Reading the interface between a minibinder and a beta-lactamase

The target was a bacterial beta-lactamase, an enzyme that breaks down antibiotics of the penicillin family. The site on it spanned loops, strands and helices, mixing aromatic side chains with a good deal of lysine and arginine.

Target sequence: MNVIIERLQLAGLFVLFWMWSFPLFAEDTIYRDDLEEVFRNHTTDGTFVLYDVSADTLTVVGANRASTRFIPASTFKVANSLIALDLGVVADENEVVPYGGKPQPFKAWEKDMSLREAIRVSNVPVFQEVARRVGLGQYQRYLEVLAYGNQQTGTDVEHFWLKGPLEISALEQVRFLTSLAQETLPISSKTQKAVRDILRTDHSGRSTLYAKSGWTNTPSPDLGWYVGWVERSDEFYVFALNIDIHSRSDAKLRKQLAYEFLSTFGIF

The starting design was a helical minibinder of 83 residues: SEDDKKDLKELEKIVDELDKALDKGAGEEVIKKVARKLMRFLQKVDLDDEETDKRFEIFWKEDPKKLIELMFHMGFEKMAILQ

Modelled complex:
């Protein structure tokens, strides 16, 4: 009796341990080292990660860099909007959030606005107000729930995604965005639908692009992000690109190279 | 639109001019002049040049490096929209 019960308990623990501690991201991984020249042709370094959900196939350009964590910068607005809406610190993506009344360098930032509007004009004060409403304790909980990068906030609720310690890799961005694109994050479907709609950026025929850019000057050289997915009928193609920004004109390469890779793969 | 193509070309020119001035280590007055031109362009829908210049002087005095950084970020976001 005890031996049989003990065996069943050990087998149960082994299965739970195995499933919890070693999740595979994709069935197949394809390394396109030949495409690293796309970055070199623009005198930069970078990575591009693509997950074809239907084929369960991950394509990687710049493999060592694809697993390297960097500060997410404005790409964190995706997770931040999810957290704010799911927590209910804003009622929906159209609720007007105050900018705080302080003088701003840009007139466009001196406006109380919704999350939808604030993403389009990169309104820093509005997202800092959102962050103050959320608070570090809830960020720490939600970053764990979302499995977002290194899940580190430090002590500065207004800057942890801009100055660190929060970091995320291109591979981790793709994993996170795959769940968002399919609405399988452990948060409400309404919240995920709202954030997907906010991210809608472009279309080509039956394909819709959802994306967010980022740029941080904390590392040297500066780092640029372009992350998102293409939705075509029920197919999802999830991507993350990051590059070194050696000169400020390299910031154009974030979108340009992401589009070049998507075109190369016949996706957009 | 033709207006968007004209705006894109002008914005690219101003951003390039500021970037080159900073890379060459141009004097503060040269950098400030080009930076003001960029701020005027970025705010021309919302503010006239007189109002923009008053705002520019305030934030330039506080932290010119931060203002320049913000203007580059806004400039490249604007370029992406105009394309």
């Amino acid at each position: 009796m005890n031996v049989i019960i003990e065996r069943l308990q050990l087998a149960g623990l082994f299965v739970l341990f195995w499933m919890w501690s070693f999740p595979l991201f994709a069935e197949d991984t394809i390394y396109r080292d030949d495409l690293e020249e796309v970055f070199r042709n623009h005198t930069t370094d970078g990575t591009f990660v693509l997950y074809d959900v239907s084929a369960d196939t991950l394509t990687v350009v710049g493999a060592n860099r694809a697993s390297t964590r960097f500060i997410p910068a404005s790409t964190f607005k995706v997770a931040n909007s999810l957290i704010a809406l799911d927590l209910g610190v804003v009622a929906d993506e159209n609720e007007v959030v105050p900018y705080g009344g302080k003088p701003q360098p840009f007139k466009a930032w001196e406006k109380d606005m919704s999350l939808r509007e604030a993403i389009r004009v990169s309104n820093v004060p509005v997202f800092q107000e959102v962050a103050r409403r959320v608070g570090l304790g809830q960020y720490q909980r939600y970053l764990e729930v979302l499995a977002y990068g290194n899940q580190q906030t430090g002590t500065d609720v207004e800057h942890f995604w801009l100055k660190g310690p929060l970091e995320i890799s291109a591979l981790e961005q793709v994993r996170f965005l795959t769940s968002l694109a399919q609405e399988t994050l452990p948060i409400s479907s309404k919240t995920q639908k709202a954030v997907r709609d906010i991210l809608r950026t472009d279309h080509s025929g039956r394909s819709t692009l959802y994306a967010k850019s980022g740029w941080t000057n904390t590392p040297s050289p500066d780092l640029g992000w372009y992350v998102g997915w293409v939705e075509r009928s029920d197919e999802f193609y999830v991507f993350a690109l990051n590059i070194d920004i050696h000169s400020r004109s390299d910031a154009k390469l974030r979108k340009q190279l992401a589009y070049e890779f998507l075109s190369t793969f016949g996706i957009f | 639109s033709e207006d968007d193509k004209k705006d894109l070309k002008e914005l690219e020119k101003i951003v390039d001019e500021l970037d080159k001035a900073l890379d060459k280590g141009a004097g503060e007055e040269v950098i400030k002049k080009v930076a003001r031109k960029l701020m005027r362009f970025l705010q021309k829908v919302d503010l006239d040049d007189e109002e923009t210049d008053k705002r520019f002087e305030i934030f330039w005095k506080e932290d010119p490096k931060k203002l320049i950084e913000l203007m580059f970020h806004m400039g490249f976001e604007k370029m992406a929209i105009l394309q």

The binder's second and third helices lay against the target's stretch from Pro103 to Glu110. Its fourth helix ran from the target's Phe106 and Trp109, past Trp215, to the helix carrying Arg248 and Lys255. All structures here were predicted, and every verdict on binding was computed from them rather than measured.

The first trial changed the binder's histidine 73 to glutamine, in the fourth helix, where the histidine rested against the target's Trp215. With glutamine in place, predicted affinity held steady. The new side chain touched the same tryptophan, suggesting that the histidine ring offered nothing special. The starting design stayed.

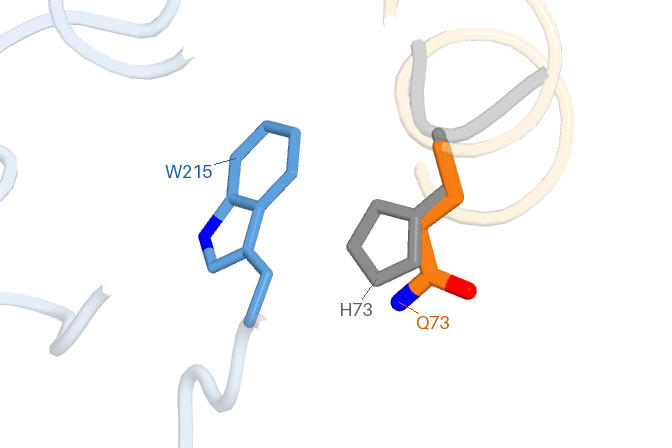
Histidine 73 to glutamine beside the target's Trp215, with the old side chain in gray, the new one in orange and the target in blue. Dashes in these pictures mark polar contacts in a single prediction; the text follows the consensus of the predictions, so the two can differ.

Farther along that helix, the next edit was alanine 80 to serine. The alanine's backbone made a hydrogen bond to the target's Lys255. The change seemed to do nothing for modelled binding and was set aside. Serine kept the backbone bond, and its hydroxyl found no new partner.

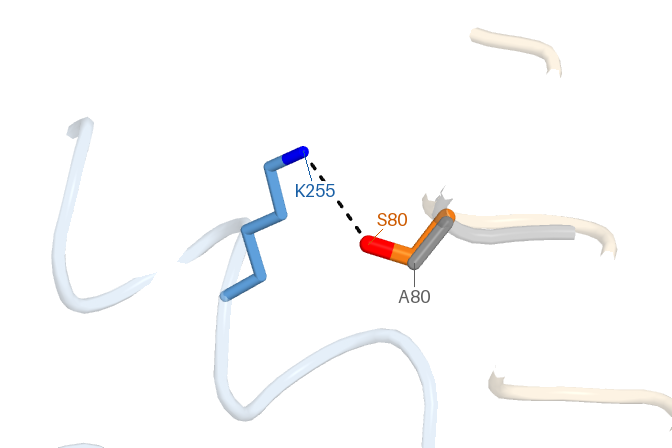
Alanine 80 to serine, with the target's Lys255.

The third trial changed the same alanine 80 to aspartate, again starting from that backbone bond. This made predicted binding stronger. Aspartate preserved the bond and added a hydrogen bond to the target's Ser213 and a salt bridge to its Arg254. Elsewhere, the binder's Val15 met the target's Arg248, while its Glu69 lost a hydrogen bond to the target's Asn217. Since serine had made no difference, the negative charge probably mattered in this basic patch. The variant became the best design so far.

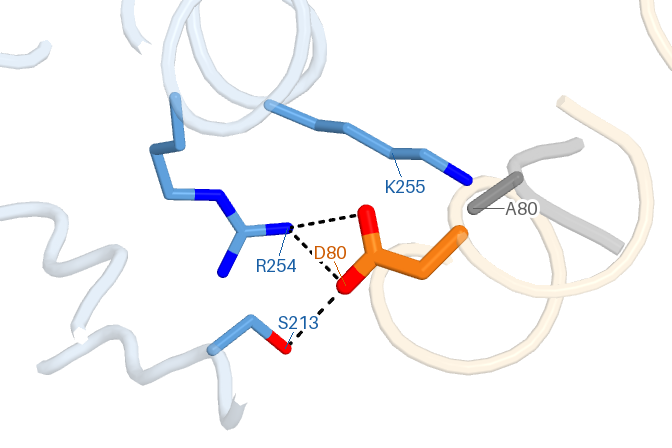
Alanine 80 to aspartate, with the target's Ser213, Arg254 and Lys255.

Next came glutamate 69 to aspartate, in the fourth helix, where the glutamate now only grazed the target's Trp215 and Asn217. According to the prediction, the binder was no better or worse at holding the target. Aspartate formed a hydrogen bond to Asn217, but that bond was apparently worth little, and the edit was not kept.

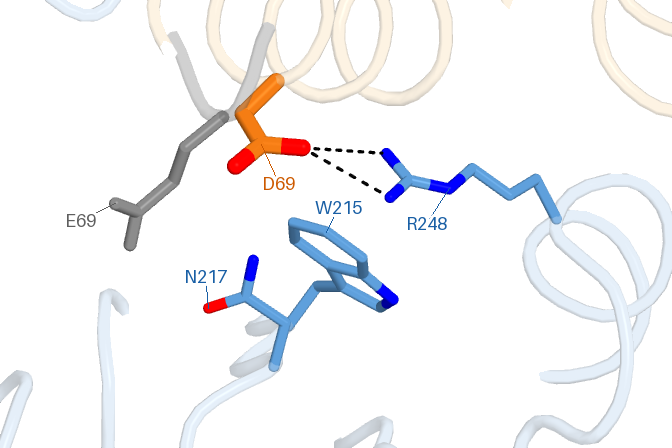
Glutamate 69 to aspartate, with the target's Trp215, Asn217 and Arg248.

The fifth trial changed phenylalanine 76 to glutamate, replacing a ring on the fourth helix that lay against the target's Trp215, Arg248 and Ala251. The variant was predicted to perform on par with the best design so far, which stayed in place. Glutamate still touched Trp215 and formed a salt bridge with Arg248, so the charge pairing may have offset the lost aromatic packing.

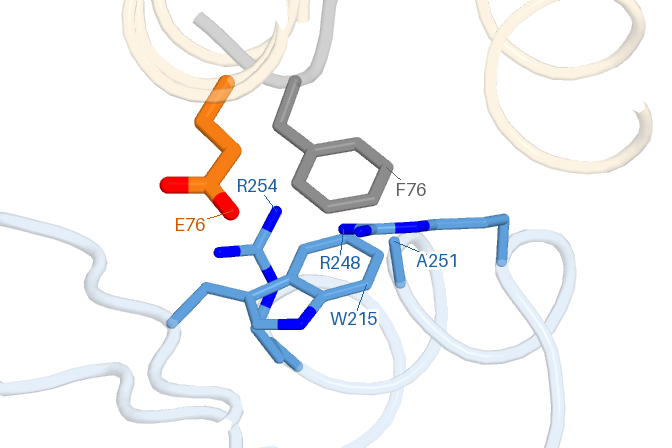
Phenylalanine 76 to glutamate, with the target's Trp215, Arg248, Ala251 and Arg254.

In the second helix, the edit methionine 39 to serine altered a side chain that leaned on the target's Pro105. When serine went in, predicted affinity fell sharply, and the binder could no longer be placed reliably on the target. A small polar residue probably could not replace methionine's long, greasy surface against the proline ring. Methionine stayed.

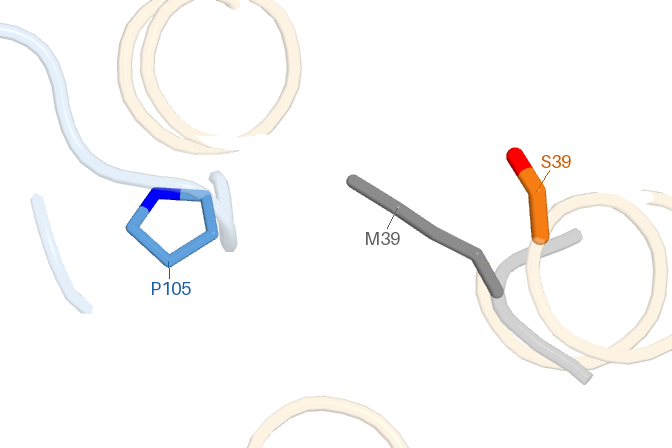
Methionine 39 to serine, overlaid on the earlier design's pose, with the target's Pro105.

The seventh trial trimmed isoleucine 81 to valine, late in the fourth helix, where the isoleucine just brushed the target's Arg120. The change seemed to hurt modelled binding and was dropped. Valine had no consistent contact with the target, and the binder's first helix lost contacts with the target's Arg248 and Lys252, although its fourth helix gained others. The faint original contact hardly explained the result; the binder may have settled differently.

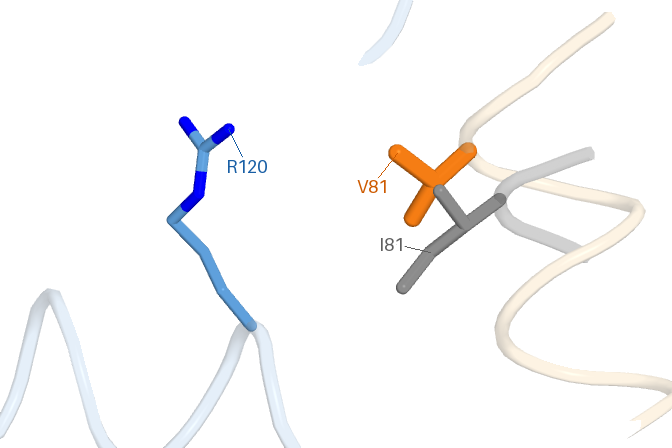
Isoleucine 81 to valine, with the target's Arg120.

Then came arginine 55 to lysine, in the third helix. The arginine hydrogen-bonded to the backbone of the target's Gln104, lay against Pro105 and formed a salt bridge with Glu110, close to the like charge of Lys107. The edit made predicted binding much weaker, left no trustworthy model of the complex and was discarded. Lysine kept the charge, so the position probably depended on arginine's reach and its flat, hydrogen-bonding guanidinium group.

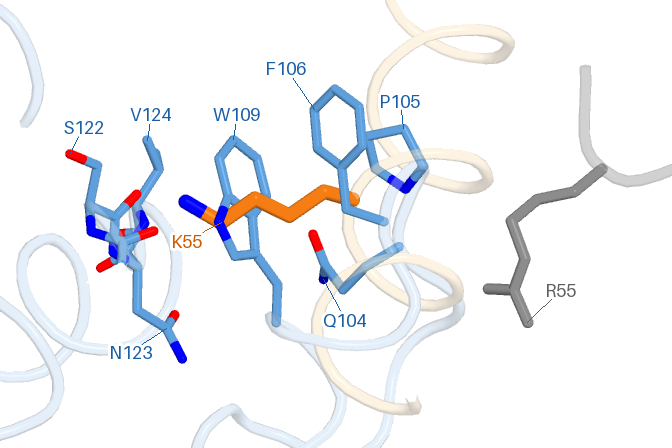
Arginine 55 to lysine, overlaid on the earlier design's pose, with target residues including Gln104, Pro105 and Phe106.

The ninth trial changed histidine 73 to serine, at the fourth-helix position facing the target's Trp215. According to the prediction, this made the binder far better at holding the target. Serine still touched Trp215, and the binder's Glu69 now settled against that ring too. Given that the bulkier glutamine had changed nothing, a small side chain may have let the helix fit more snugly, though the contacts shifted little for so large a gain. Ser73 joined Asp80 in the best design so far.

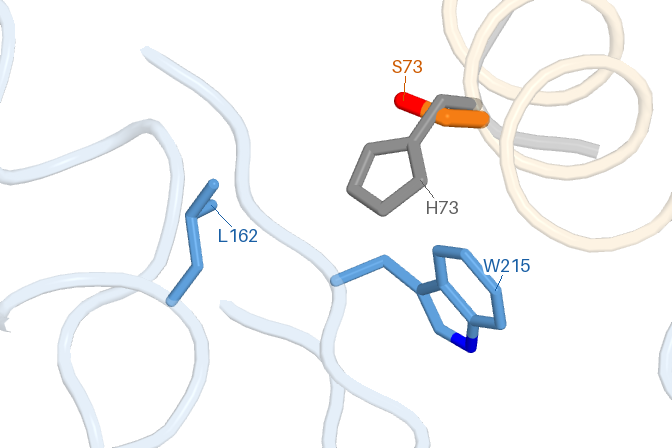
Histidine 73 to serine, with the target's Leu162 and Trp215.

The following edit lengthened aspartate 80 to glutamate. The aspartate had engaged the target's Ser213, Arg254 and Lys255. In the model, the variant performed worse than the best design so far. Glutamate kept the hydrogen bonds but lost the Arg254 salt bridge, and the binder's Glu69 and Ser73 came away from the target's Trp215. The extra carbon probably misplaced the charge, and aspartate stayed.

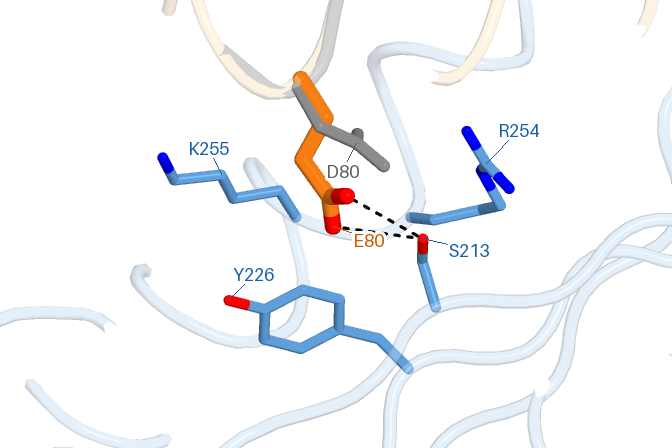
Aspartate 80 to glutamate, with the target's Ser213, Tyr226, Arg254 and Lys255.

The eleventh trial changed glutamate 77 to arginine, in the fourth helix. The glutamate had a hydrogen bond to the target's Ser122 and a salt bridge with its Lys212. With arginine there, predicted affinity dropped steeply, and no dependable binding arrangement emerged. Reversing the charge likely turned attraction to Lys212 into repulsion while adding bulk. The edit was rejected.

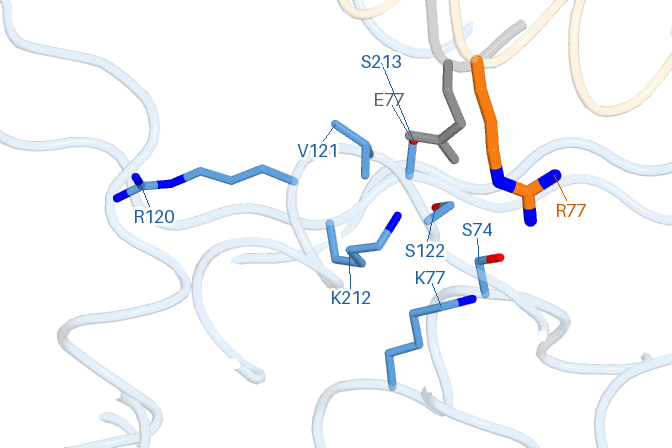
Glutamate 77 to arginine, overlaid on the earlier design's pose, with target residues including Ser122, Lys212 and Ser213.

At the binder's tail, the next edit was glutamine 83 to glutamate. The glutamine hydrogen-bonded to the backbone of the target's Lys252 and lay against both Lys252 and Lys255. The change appeared to harm computed binding and was not kept. Glutamate made only glancing contact with Lys255. An acid might seem suited to lysines, but it cannot donate a hydrogen bond as glutamine's amide can, which may explain the loss.

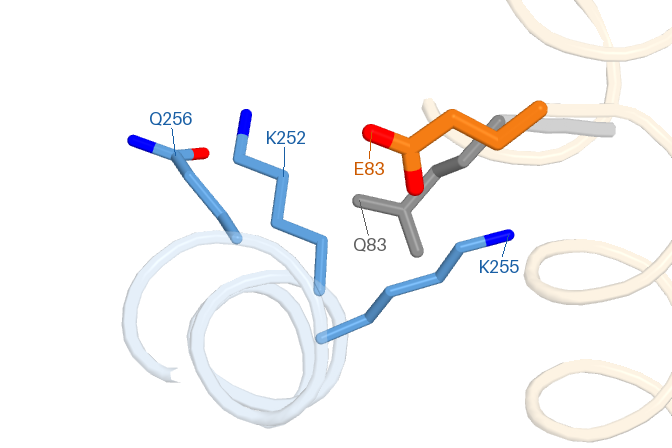
Glutamine 83 to glutamate, with the target's Lys252, Lys255 and Gln256.

The thirteenth trial shortened glutamine 43 to asparagine, in the second helix. The glutamine hydrogen-bonded to the target's backbone at Pro105 and Lys107 and rested on Phe106. The edit made predicted binding weaker. Asparagine kept the bonds but lost the Phe106 contact, and although the binder's Leu42 now touched that ring, glutamine's length seemed to give the better fit. Glutamine stayed.

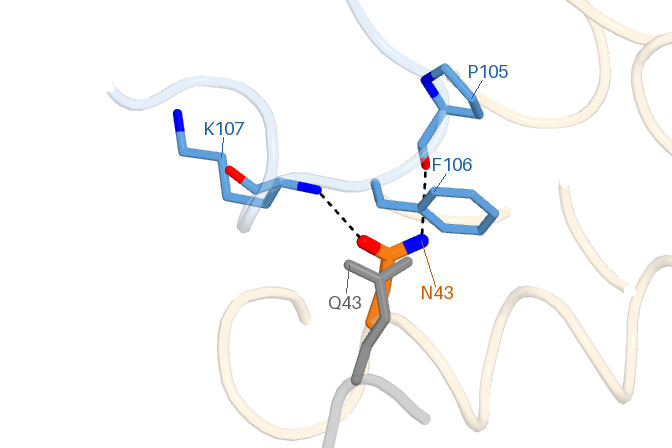
Glutamine 43 to asparagine, with the target's Pro105, Phe106 and Lys107.

In the first helix, aspartate 23 to lysine reversed the charge of a residue with no lasting target contact. According to the prediction, the binder became better at holding the target. Lysine hydrogen-bonded to the backbone of the target's His246, and the binder's Met79 gained contact with the target's Lys252. A long hydrogen-bond donor could plausibly reach a partner unavailable to aspartate. The edit was carried forward.

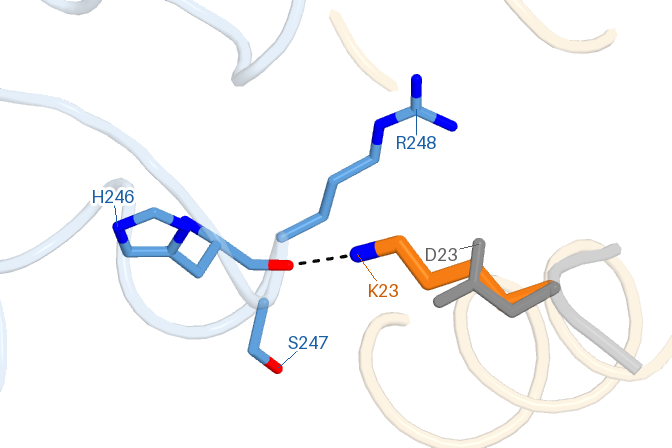
Aspartate 23 to lysine, with the target's His246, Ser247 and Arg248.

The fifteenth trial changed methionine 74 to isoleucine, in the fourth helix, where the methionine nestled against the target's Phe106 and Trp109. The variant was predicted to perform far worse than the best design so far, and its position on the target was uncertain. Both residues are hydrophobic, but isoleucine branches near the backbone and probably could not follow methionine's flexible path to the rings. Methionine stayed.

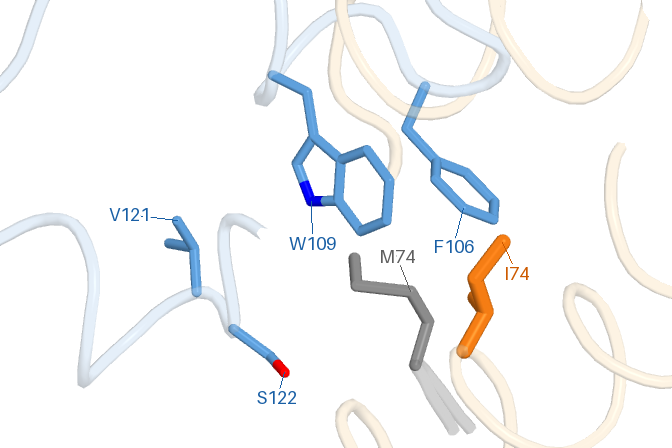
Methionine 74 to isoleucine, overlaid on the earlier design's pose, with the target's Phe106, Trp109, Val121 and Ser122.

The best design overall carried Lys23, Ser73 and Asp80, and its predicted binding was far better than that of the start: SEDDKKDLKELEKIVDELDKALKKGAGEEVIKKVARKLMRFLQKVDLDDEETDKRFEIFWKEDPKKLIELMFSMGFEKMDILQ

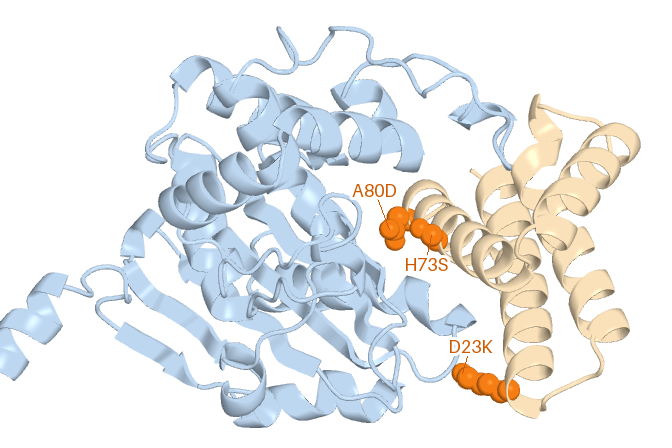
The whole final complex, with the target in pale blue, the binder in pale orange and the side chains that differ from the start as orange spheres.

Around the target's Pro105, Phe106 and Trp109, the predictions favored long binder side chains: flexible methionines at 39 and 74, glutamine at 43 and arginine at 55. Facing the target's Lys212 and Arg254, they favored acids, specifically glutamate at 77 and aspartate at 80. They also preferred a small serine at 73 beside the target's Trp215, and hydrogen-bond donors that reached the target's backbone, lysine at 23 and glutamine at 83.

Binder positions 69 and 76 tolerated the acidic replacements tried. The predictions argued against a positive charge at 77, a small polar residue at 39, an acid at 83 and trimming isoleucine 81. They also warned against assuming that similar residues are interchangeable, since conservative edits at 43, 55, 74 and 80 all weakened modelled binding.